A nanobody against the autoproteolytic subunit of DNA polymerase V

The target is the autoproteolytic subunit of the error-prone translesion DNA polymerase V from Alphaproteobacteria, possibly just one domain of it. The site is a loop and strand near the C-terminal end, with neighboring surface from elsewhere in the fold. The binder is a 116-residue nanobody, and both chains are numbered sequentially rather than by an antibody scheme. Every structure and binding effect here is computed, not measured.

Target sequence: MLDSISYIGPIHSGLALSLPLAPSKVHCGFPSAAEDWLEDKLDLNQKLIKSPSSTFLFRVEGESMTGVGINDGDLLIVDRSIMPKHGKVVVAMVGGDMTVKRLNLKSNPPQLDPANPHFKSITEEFTVWGVVTSSITEL

Starting nanobody: EVQLVESGGGLVQAGGSLGLSCSASGLTFSRFLFGWYRQAPGKQREFVARISNVGFLKYADTVKGRFTISRDNAKNTVYLQMNSLKPEDTAVYYCSSKPFGGQEYWGQGTLVTVSS

Modelled complex:
């Protein structure tokens, strides 16, 4: 019930920033010639933003999606070029307000489902604004 | 520029059926909610039906069970199938779309006349 998101803005361009990606399978106890390894690198913008001109940022204000790892205060990366399909996490308009929920196209009429048992599904009319592709939680 | 163009209006006998179409251009059709409104002479424009971009349907009580709104995203077209028409359904029918928080768009309308 008490759940909201706020629009921040479009994705801003910046200088590329490639950061080292630590190997996921390296365990202690095995010596290596580390200077010969090819280092994996990752630019978070390139990783997370597939369609920059259609991608926007929102701030989460609420708890309805904690079951999918979306927490109060998180940033959402939202892509308007992606077709909203059943089961996607979406930003939707409900009665002039924006919210983040899971899209349920298996119900008739369609509905918006929370990922938190303390919240109710939204069965009122809604329009999908965009598909959430990532959330970012600051610790 | 956004344009909405209605077609399919005409004269029909009471109890008959008529299908309206609304062709949309100048917008990303799949992102928009579309609706039908109507205005009889001397009356205020009234809501008839609307359909969200994911298929959520809403109807005015006066048309439930008789009218069906649908959309075809591949053809950028919204439809209103009107069955069991009554003389009180006589009106100019308008297609509309409202983007989130933005300007509402309207077609020029198509006249439907239901005779007894």

In the starting model, the binder's CDR2 lies along target residues 123 to 128, with Arg31 of CDR1 and Phe100 of CDR3 also touching the target. Each variant is built on the best design so far, the incumbent, and compared with it. Substitutions are always in the binder.

The first variant changes arginine 31 to leucine and glycine 101 to arginine, and predicted affinity falls far below that of the starting design. Arg31 packs against the target's Arg80 despite their like charges, while Gly101 in CDR3 has no stable contact. The variant cannot be placed confidently on the target, so there are no new contacts to read, and neither substitution can be singled out.

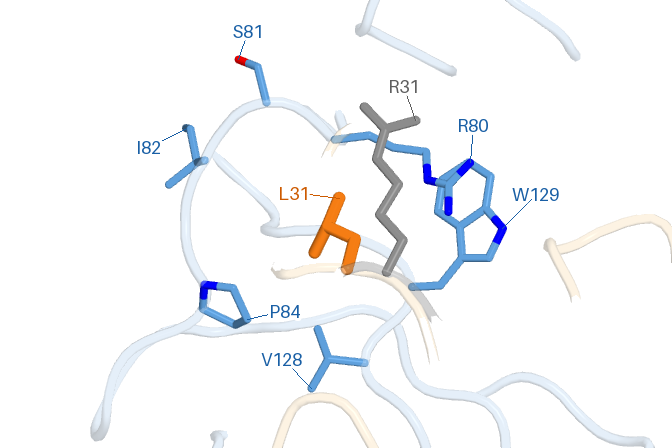
Arginine 31 to leucine near the target's Arg80, Pro84 and Trp129, with the old side chain in gray, the new one in orange and target residues in blue. Throughout, dashed lines are the polar contacts of just the one model drawn; the description keeps to bonds found in a majority of the models.

Taken together, leucine 33 to phenylalanine, arginine 50 to serine and serine 52 to phenylalanine appear to disfavor binding strongly, leaving no reliable model of the complex. Leu33 in CDR1 only grazes the target's Glu125 and Thr127, but in CDR2, Arg50 forms a salt bridge with Glu125 and Ser52 hydrogen-bonds to the backbone of Phe126. The variant gives up both polar side chains and adds bulky rings, any of which might be responsible.

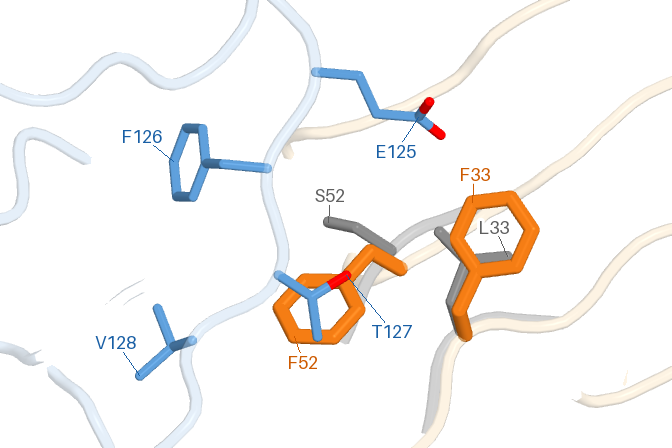
Serine 52 to phenylalanine and leucine 33 to phenylalanine, laid onto the incumbent's pose beside target residues Glu125 to Val128.

With arginine 50 to asparagine and lysine 58 to arginine, the nanobody is predicted to bind much less tightly, and its position becomes uncertain. Lys58 only brushes the target's Glu125, whereas Arg50 both packs and pairs with it. Asparagine is short and neutral, and an arginine at 58 apparently cannot make up for it.

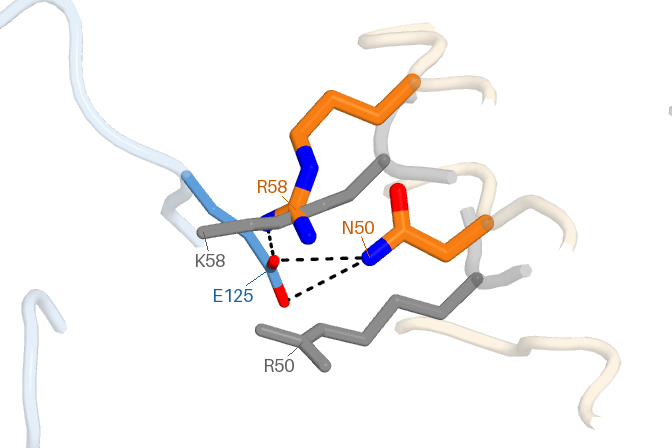
Arginine 50 to asparagine and lysine 58 to arginine, shown with the target's Glu125.

Glycine 55 to alanine, in CDR2, pushes predicted binding upward, and this variant becomes the incumbent. The contacts do not explain the gain. Either residue makes only glancing contact with the target's Pro110, and the binder's Arg50 even loses its packing on Glu125, though it keeps the salt bridge. Alanine allows fewer backbone conformations than glycine, so it may steady the loop.

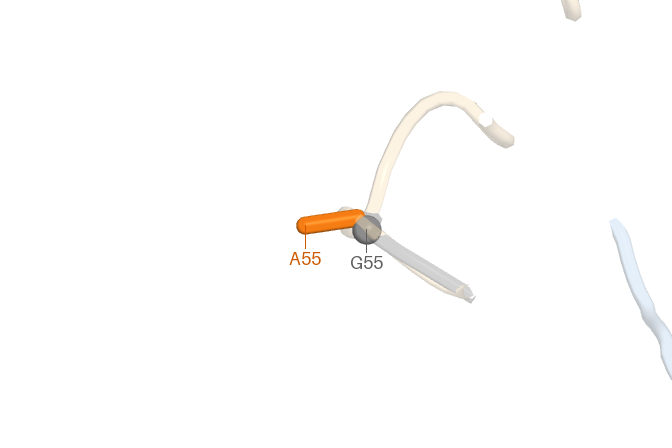
Glycine 55 to alanine, with no target residue close enough to be drawn.

The next variant changes leucine 33 to aspartate, and modelled affinity decreases. Where leucine skims the target's Glu125 and Thr127, aspartate packs on Thr127 and hydrogen-bonds to it. That looks like progress, but it also brings a carboxylate close to Glu125. I infer that repulsion, or the cost of stripping water from the charge, outweighs the new bond.

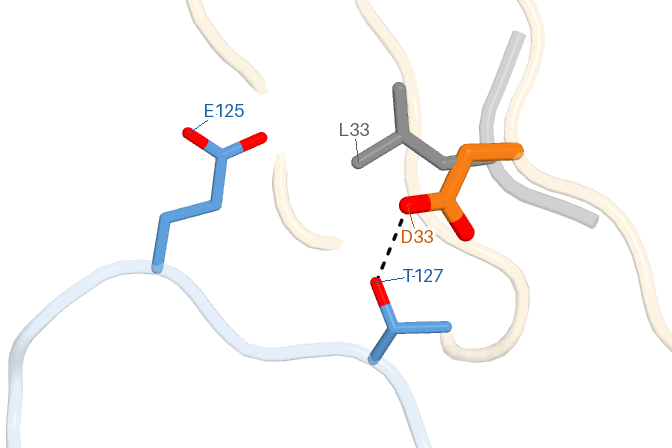
Leucine 33 to aspartate beside the target's Glu125 and Thr127.

As a pair, arginine 31 to histidine and serine 52 to threonine appear to favor binding in the prediction, and both join Ala55 in the new incumbent. His31 still packs on the target's Arg80, but the clash of like charges gives way to hydrogen bonds with Arg80, including its backbone. Histidine is mostly neutral and can accept a hydrogen bond, which suits an arginine neighbor.

Thr52 keeps the bond to the target's Phe126 backbone and, with its extra methyl group, now packs against Glu125, Phe126 and Thr127. The binder's Arg50 also regains its packing on Glu125. Both substitutions make chemical sense, and the credit cannot be divided between them.

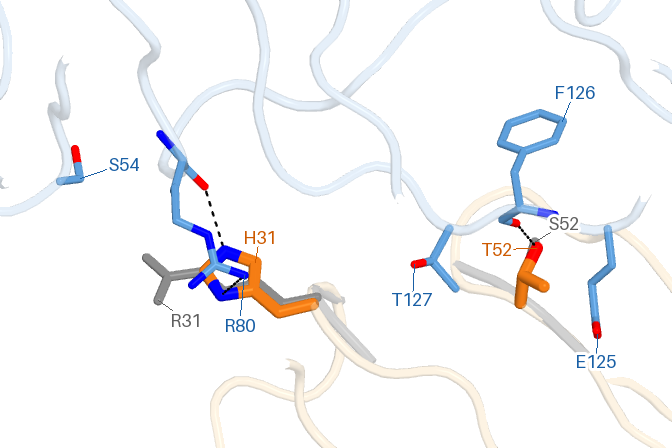
Arginine 31 to histidine and serine 52 to threonine, with the target's Arg80, Glu125, Phe126 and Thr127.

The variant carrying arginine 50 to tyrosine and phenylalanine 56 to isoleucine is expected to bind far less tightly than the incumbent, and no convincing complex emerges. The ring of Phe56, in CDR2, spreads over the target's Pro109, Pro110 and residues Thr123 to Phe126. Isoleucine is hydrophobic too, but lacks that broad, flat face. Since tyrosine cannot form the salt bridge with Glu125, either change could be at fault.

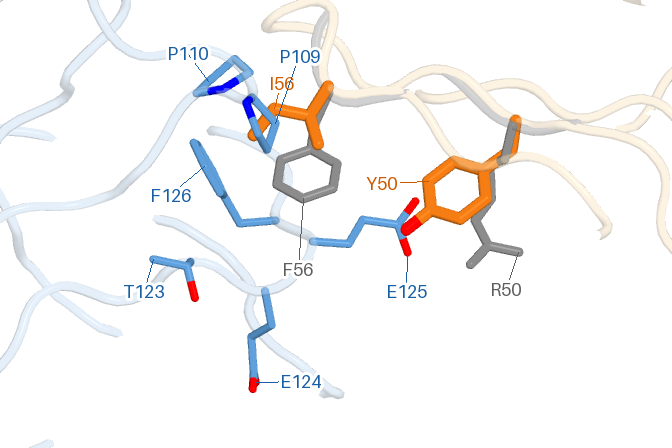
Phenylalanine 56 to isoleucine and arginine 50 to tyrosine, laid onto the incumbent's pose with the target's Pro109, Pro110 and Thr123 to Phe126.

Threonine 28 to aspartate with phenylalanine 100 to tryptophan leaves predicted binding about where it was, so neither is kept. Position 28 in CDR1 makes no lasting contact before or after. In the incumbent, Phe100 packs on the target's Met93 and Met98, while the larger Trp100 packs only on Met93, and the binder's His31 loses a hydrogen bond to Arg80. In this setting the bigger ring finds no extra surface.

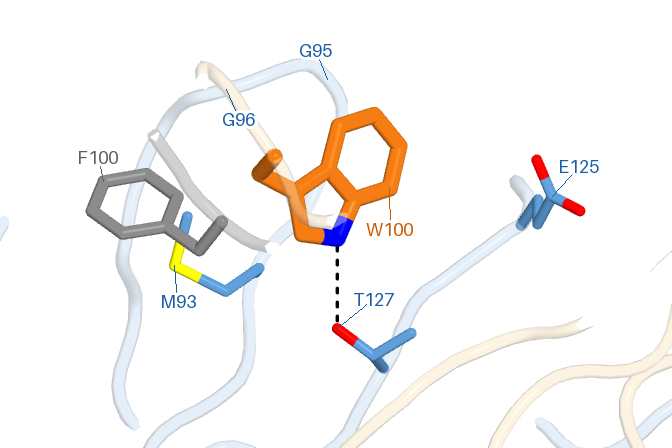
Phenylalanine 100 to tryptophan near the target's Met93, Gly95 and Gly96, with the old binder laid onto the new pose.

Changing arginine 50 to tyrosine and asparagine 53 to aspartate sharply lowers computed affinity and leaves the docking unresolved. Asn53 in CDR2 hydrogen-bonds to the backbone of the target's Val128. Aspartate has nearly the same shape, but is charged and has no side-chain hydrogen to donate. The salt bridge to Glu125 is removed as well, so this is no clean test of position 53.

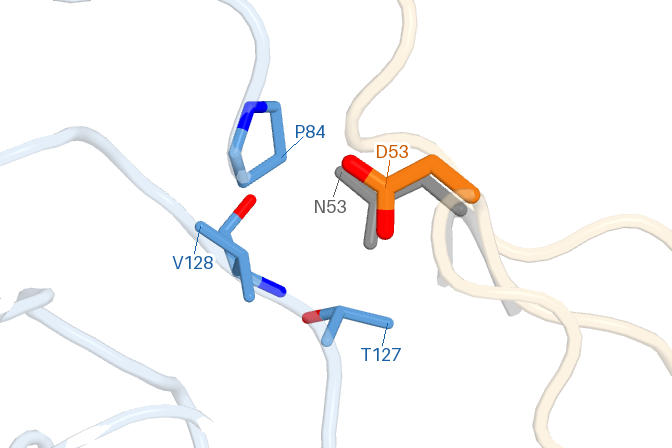
Asparagine 53 to aspartate, laid onto the incumbent's pose near the target's Pro84, Thr127 and Val128.

Together, leucine 33 to threonine, leucine 57 to isoleucine and glycine 101 to arginine appear roughly neutral for predicted binding, and the incumbent stays. Leu33, which in the incumbent packs on the target's Thr127, gives way to a threonine that hydrogen-bonds to it. Unlike aspartate, threonine does this without a charge, which may be why it is tolerated. Positions 57 and 101 have no persistent contact either way. That Arg101 is accepted here casts suspicion on Leu31 in the first variant, although the background differs.

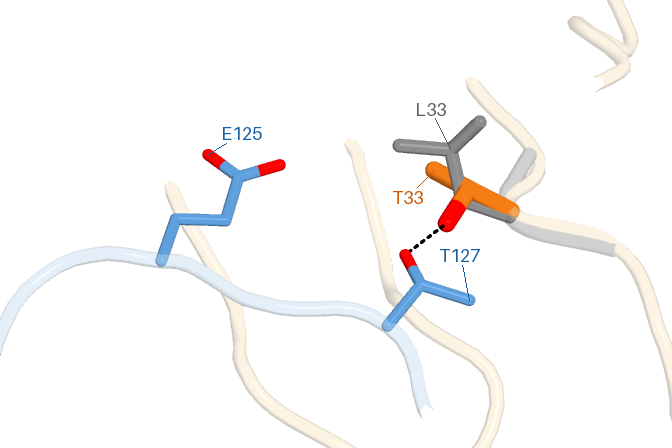
Leucine 33 to threonine beside the target's Glu125 and Thr127.

With arginine 50 to phenylalanine and valine 54 to proline, the nanobody is modelled as binding much more weakly, with no trustworthy placement. Val54 in CDR2 nestles against the target's Pro84, Phe126 and Val128, a hydrophobic patch that suits a small branched side chain. Proline could distort the loop there, but its effect is confounded by the loss of Arg50.

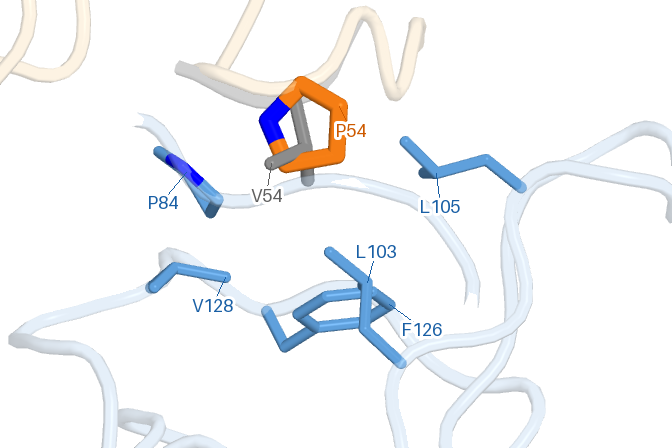
Valine 54 to proline, laid onto the incumbent's pose among the target's Pro84, Leu103, Leu105, Phe126 and Val128.

Arginine 50 to glutamate, alone, drives predicted binding steeply downward, and the complex no longer settles into a credible arrangement. The residue that pairs with the target's Glu125 now carries the same charge as it. This isolates position 50, and since the neutral replacements also fare badly, albeit alongside other changes, the lost salt bridge probably matters as well as any repulsion.

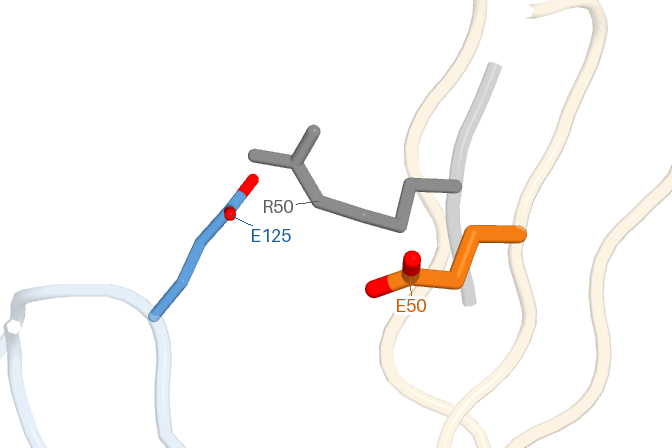
Arginine 50 to glutamate, shown with the target's Glu125.

Another single substitution, threonine 52 to valine, lowers predicted affinity greatly and leaves no dependable binding geometry. Thr52 packs on the target's Glu125, Phe126 and Thr127 and hydrogen-bonds to the Phe126 backbone. Valine is almost identical in shape, with a methyl in place of the hydroxyl. The natural inference is that the hydroxyl, which serine also has, is what this spot needs, and that packing cannot replace it.

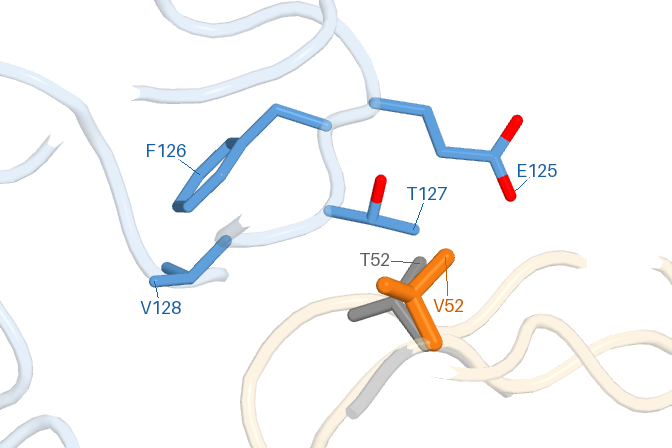
Threonine 52 to valine, laid onto the incumbent's pose beside target residues Glu125 to Val128.

In combination, asparagine 53 to lysine and phenylalanine 56 to leucine appear strongly unfavorable, with no well-defined complex predicted. Lysine is probably too long to reproduce the bond from Asn53 to the target's Val128 backbone, and leucine offers less surface than Phe56 lays over Pro109, Pro110 and their neighbors. Arg50 is intact this time, so at least one of these other positions is sensitive too.

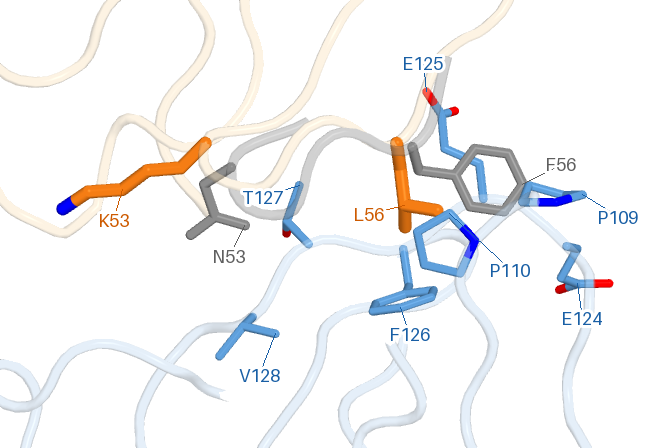
Phenylalanine 56 to leucine and asparagine 53 to lysine, laid onto the incumbent's pose with the target's Pro109, Pro110 and Glu124 to Val128.

The variant with threonine 52 to aspartate and asparagine 53 to glycine is predicted to bind far less tightly, and it too cannot be docked with confidence. The original residues hydrogen-bond to the target backbone at Phe126 and Val128. Aspartate replaces a hydroxyl with a negative charge near the target's Glu125, and glycine has no side chain to offer, so both bonds are plausibly lost.

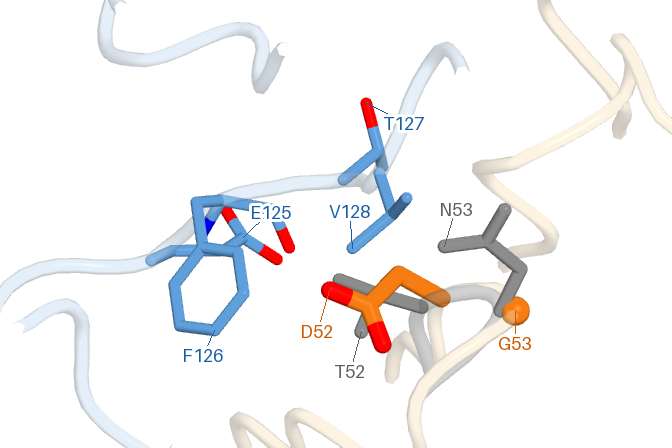
Threonine 52 to aspartate and asparagine 53 to glycine, laid onto the incumbent's pose beside target residues Glu125 to Val128.

Combining leucine 33 to threonine, phenylalanine 100 to tryptophan and glycine 101 to arginine pushes computed binding upward, and all three are kept. Thr33 again trades packing on the target's Thr127 for a hydrogen bond. Where Phe100 touches Met93 and Met98, Trp100 now also reaches Tyr7 and Trp129, and Arg101 packs on Tyr7, which glycine does not. Methionines and aromatic rings make a good bed for an indole. Each substitution has already appeared in a variant that merely matched the incumbent, so the gain seems to depend on the combination, perhaps because the adjacent CDR3 residues settle against Tyr7 together.

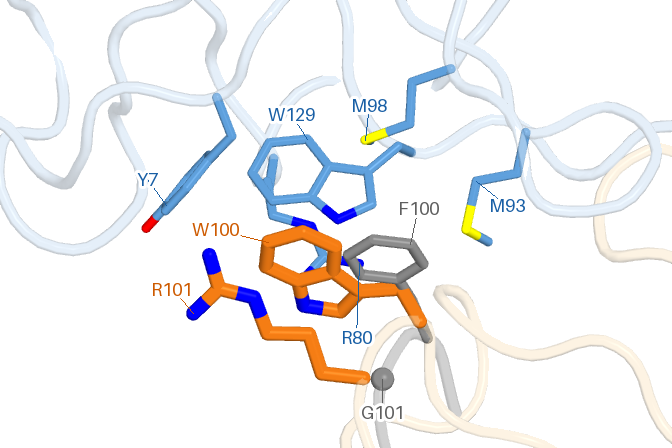
Phenylalanine 100 to tryptophan and glycine 101 to arginine, with the target's Tyr7, Arg80, Met93, Met98 and Trp129.

That variant is the best overall, with a confidently modelled interface and predicted binding far better than at the start. It carries His31, Thr33, Thr52, Ala55, Trp100 and Arg101.

Final nanobody: EVQLVESGGGLVQAGGSLGLSCSASGLTFSHFTFGWYRQAPGKQREFVARITNVAFLKYADTVKGRFTISRDNAKNTVYLQMNSLKPEDTAVYYCSSKPWRGQEYWGQGTLVTVSS

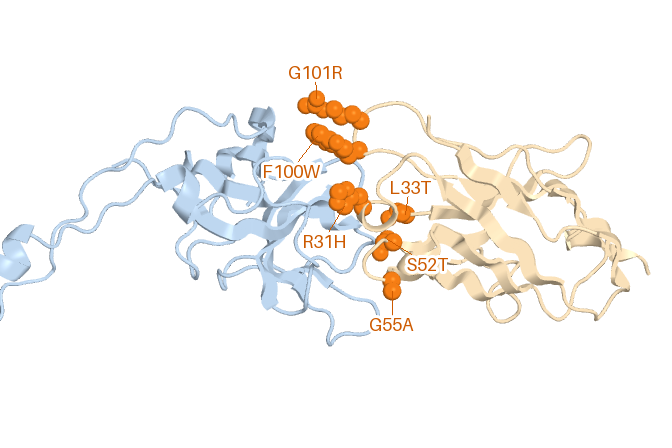
The whole final complex, with the target in pale blue, the binder in pale orange and side chains that differ from the start as orange spheres.

What the predictions favor for this target is a CDR2 matched closely to the stretch from Glu125 to Val128. The clearest needs are arginine at binder position 50, to pair with Glu125, and a small hydroxyl side chain at 52, to meet the Phe126 backbone. Asn53 bonds to the Val128 backbone, Val54 fills the hydrophobic patch around Pro84, and Phe56 covers Pro109 and Pro110. These look worth keeping, though none is tested alone. Alanine is preferred to glycine at 55, for reasons the contacts do not show.

Around that core, the models favor histidine at binder position 31 facing the target's Arg80, an uncharged residue such as threonine at 33 facing Thr127, and tryptophan at 100 with arginine at 101 on the surface around Tyr7, Met93 and Trp129. They argue against acidic side chains near Glu125, against giving up Arg50 or the hydroxyl at 52, and against assuming that an added hydrogen bond or a larger ring is enough to improve binding.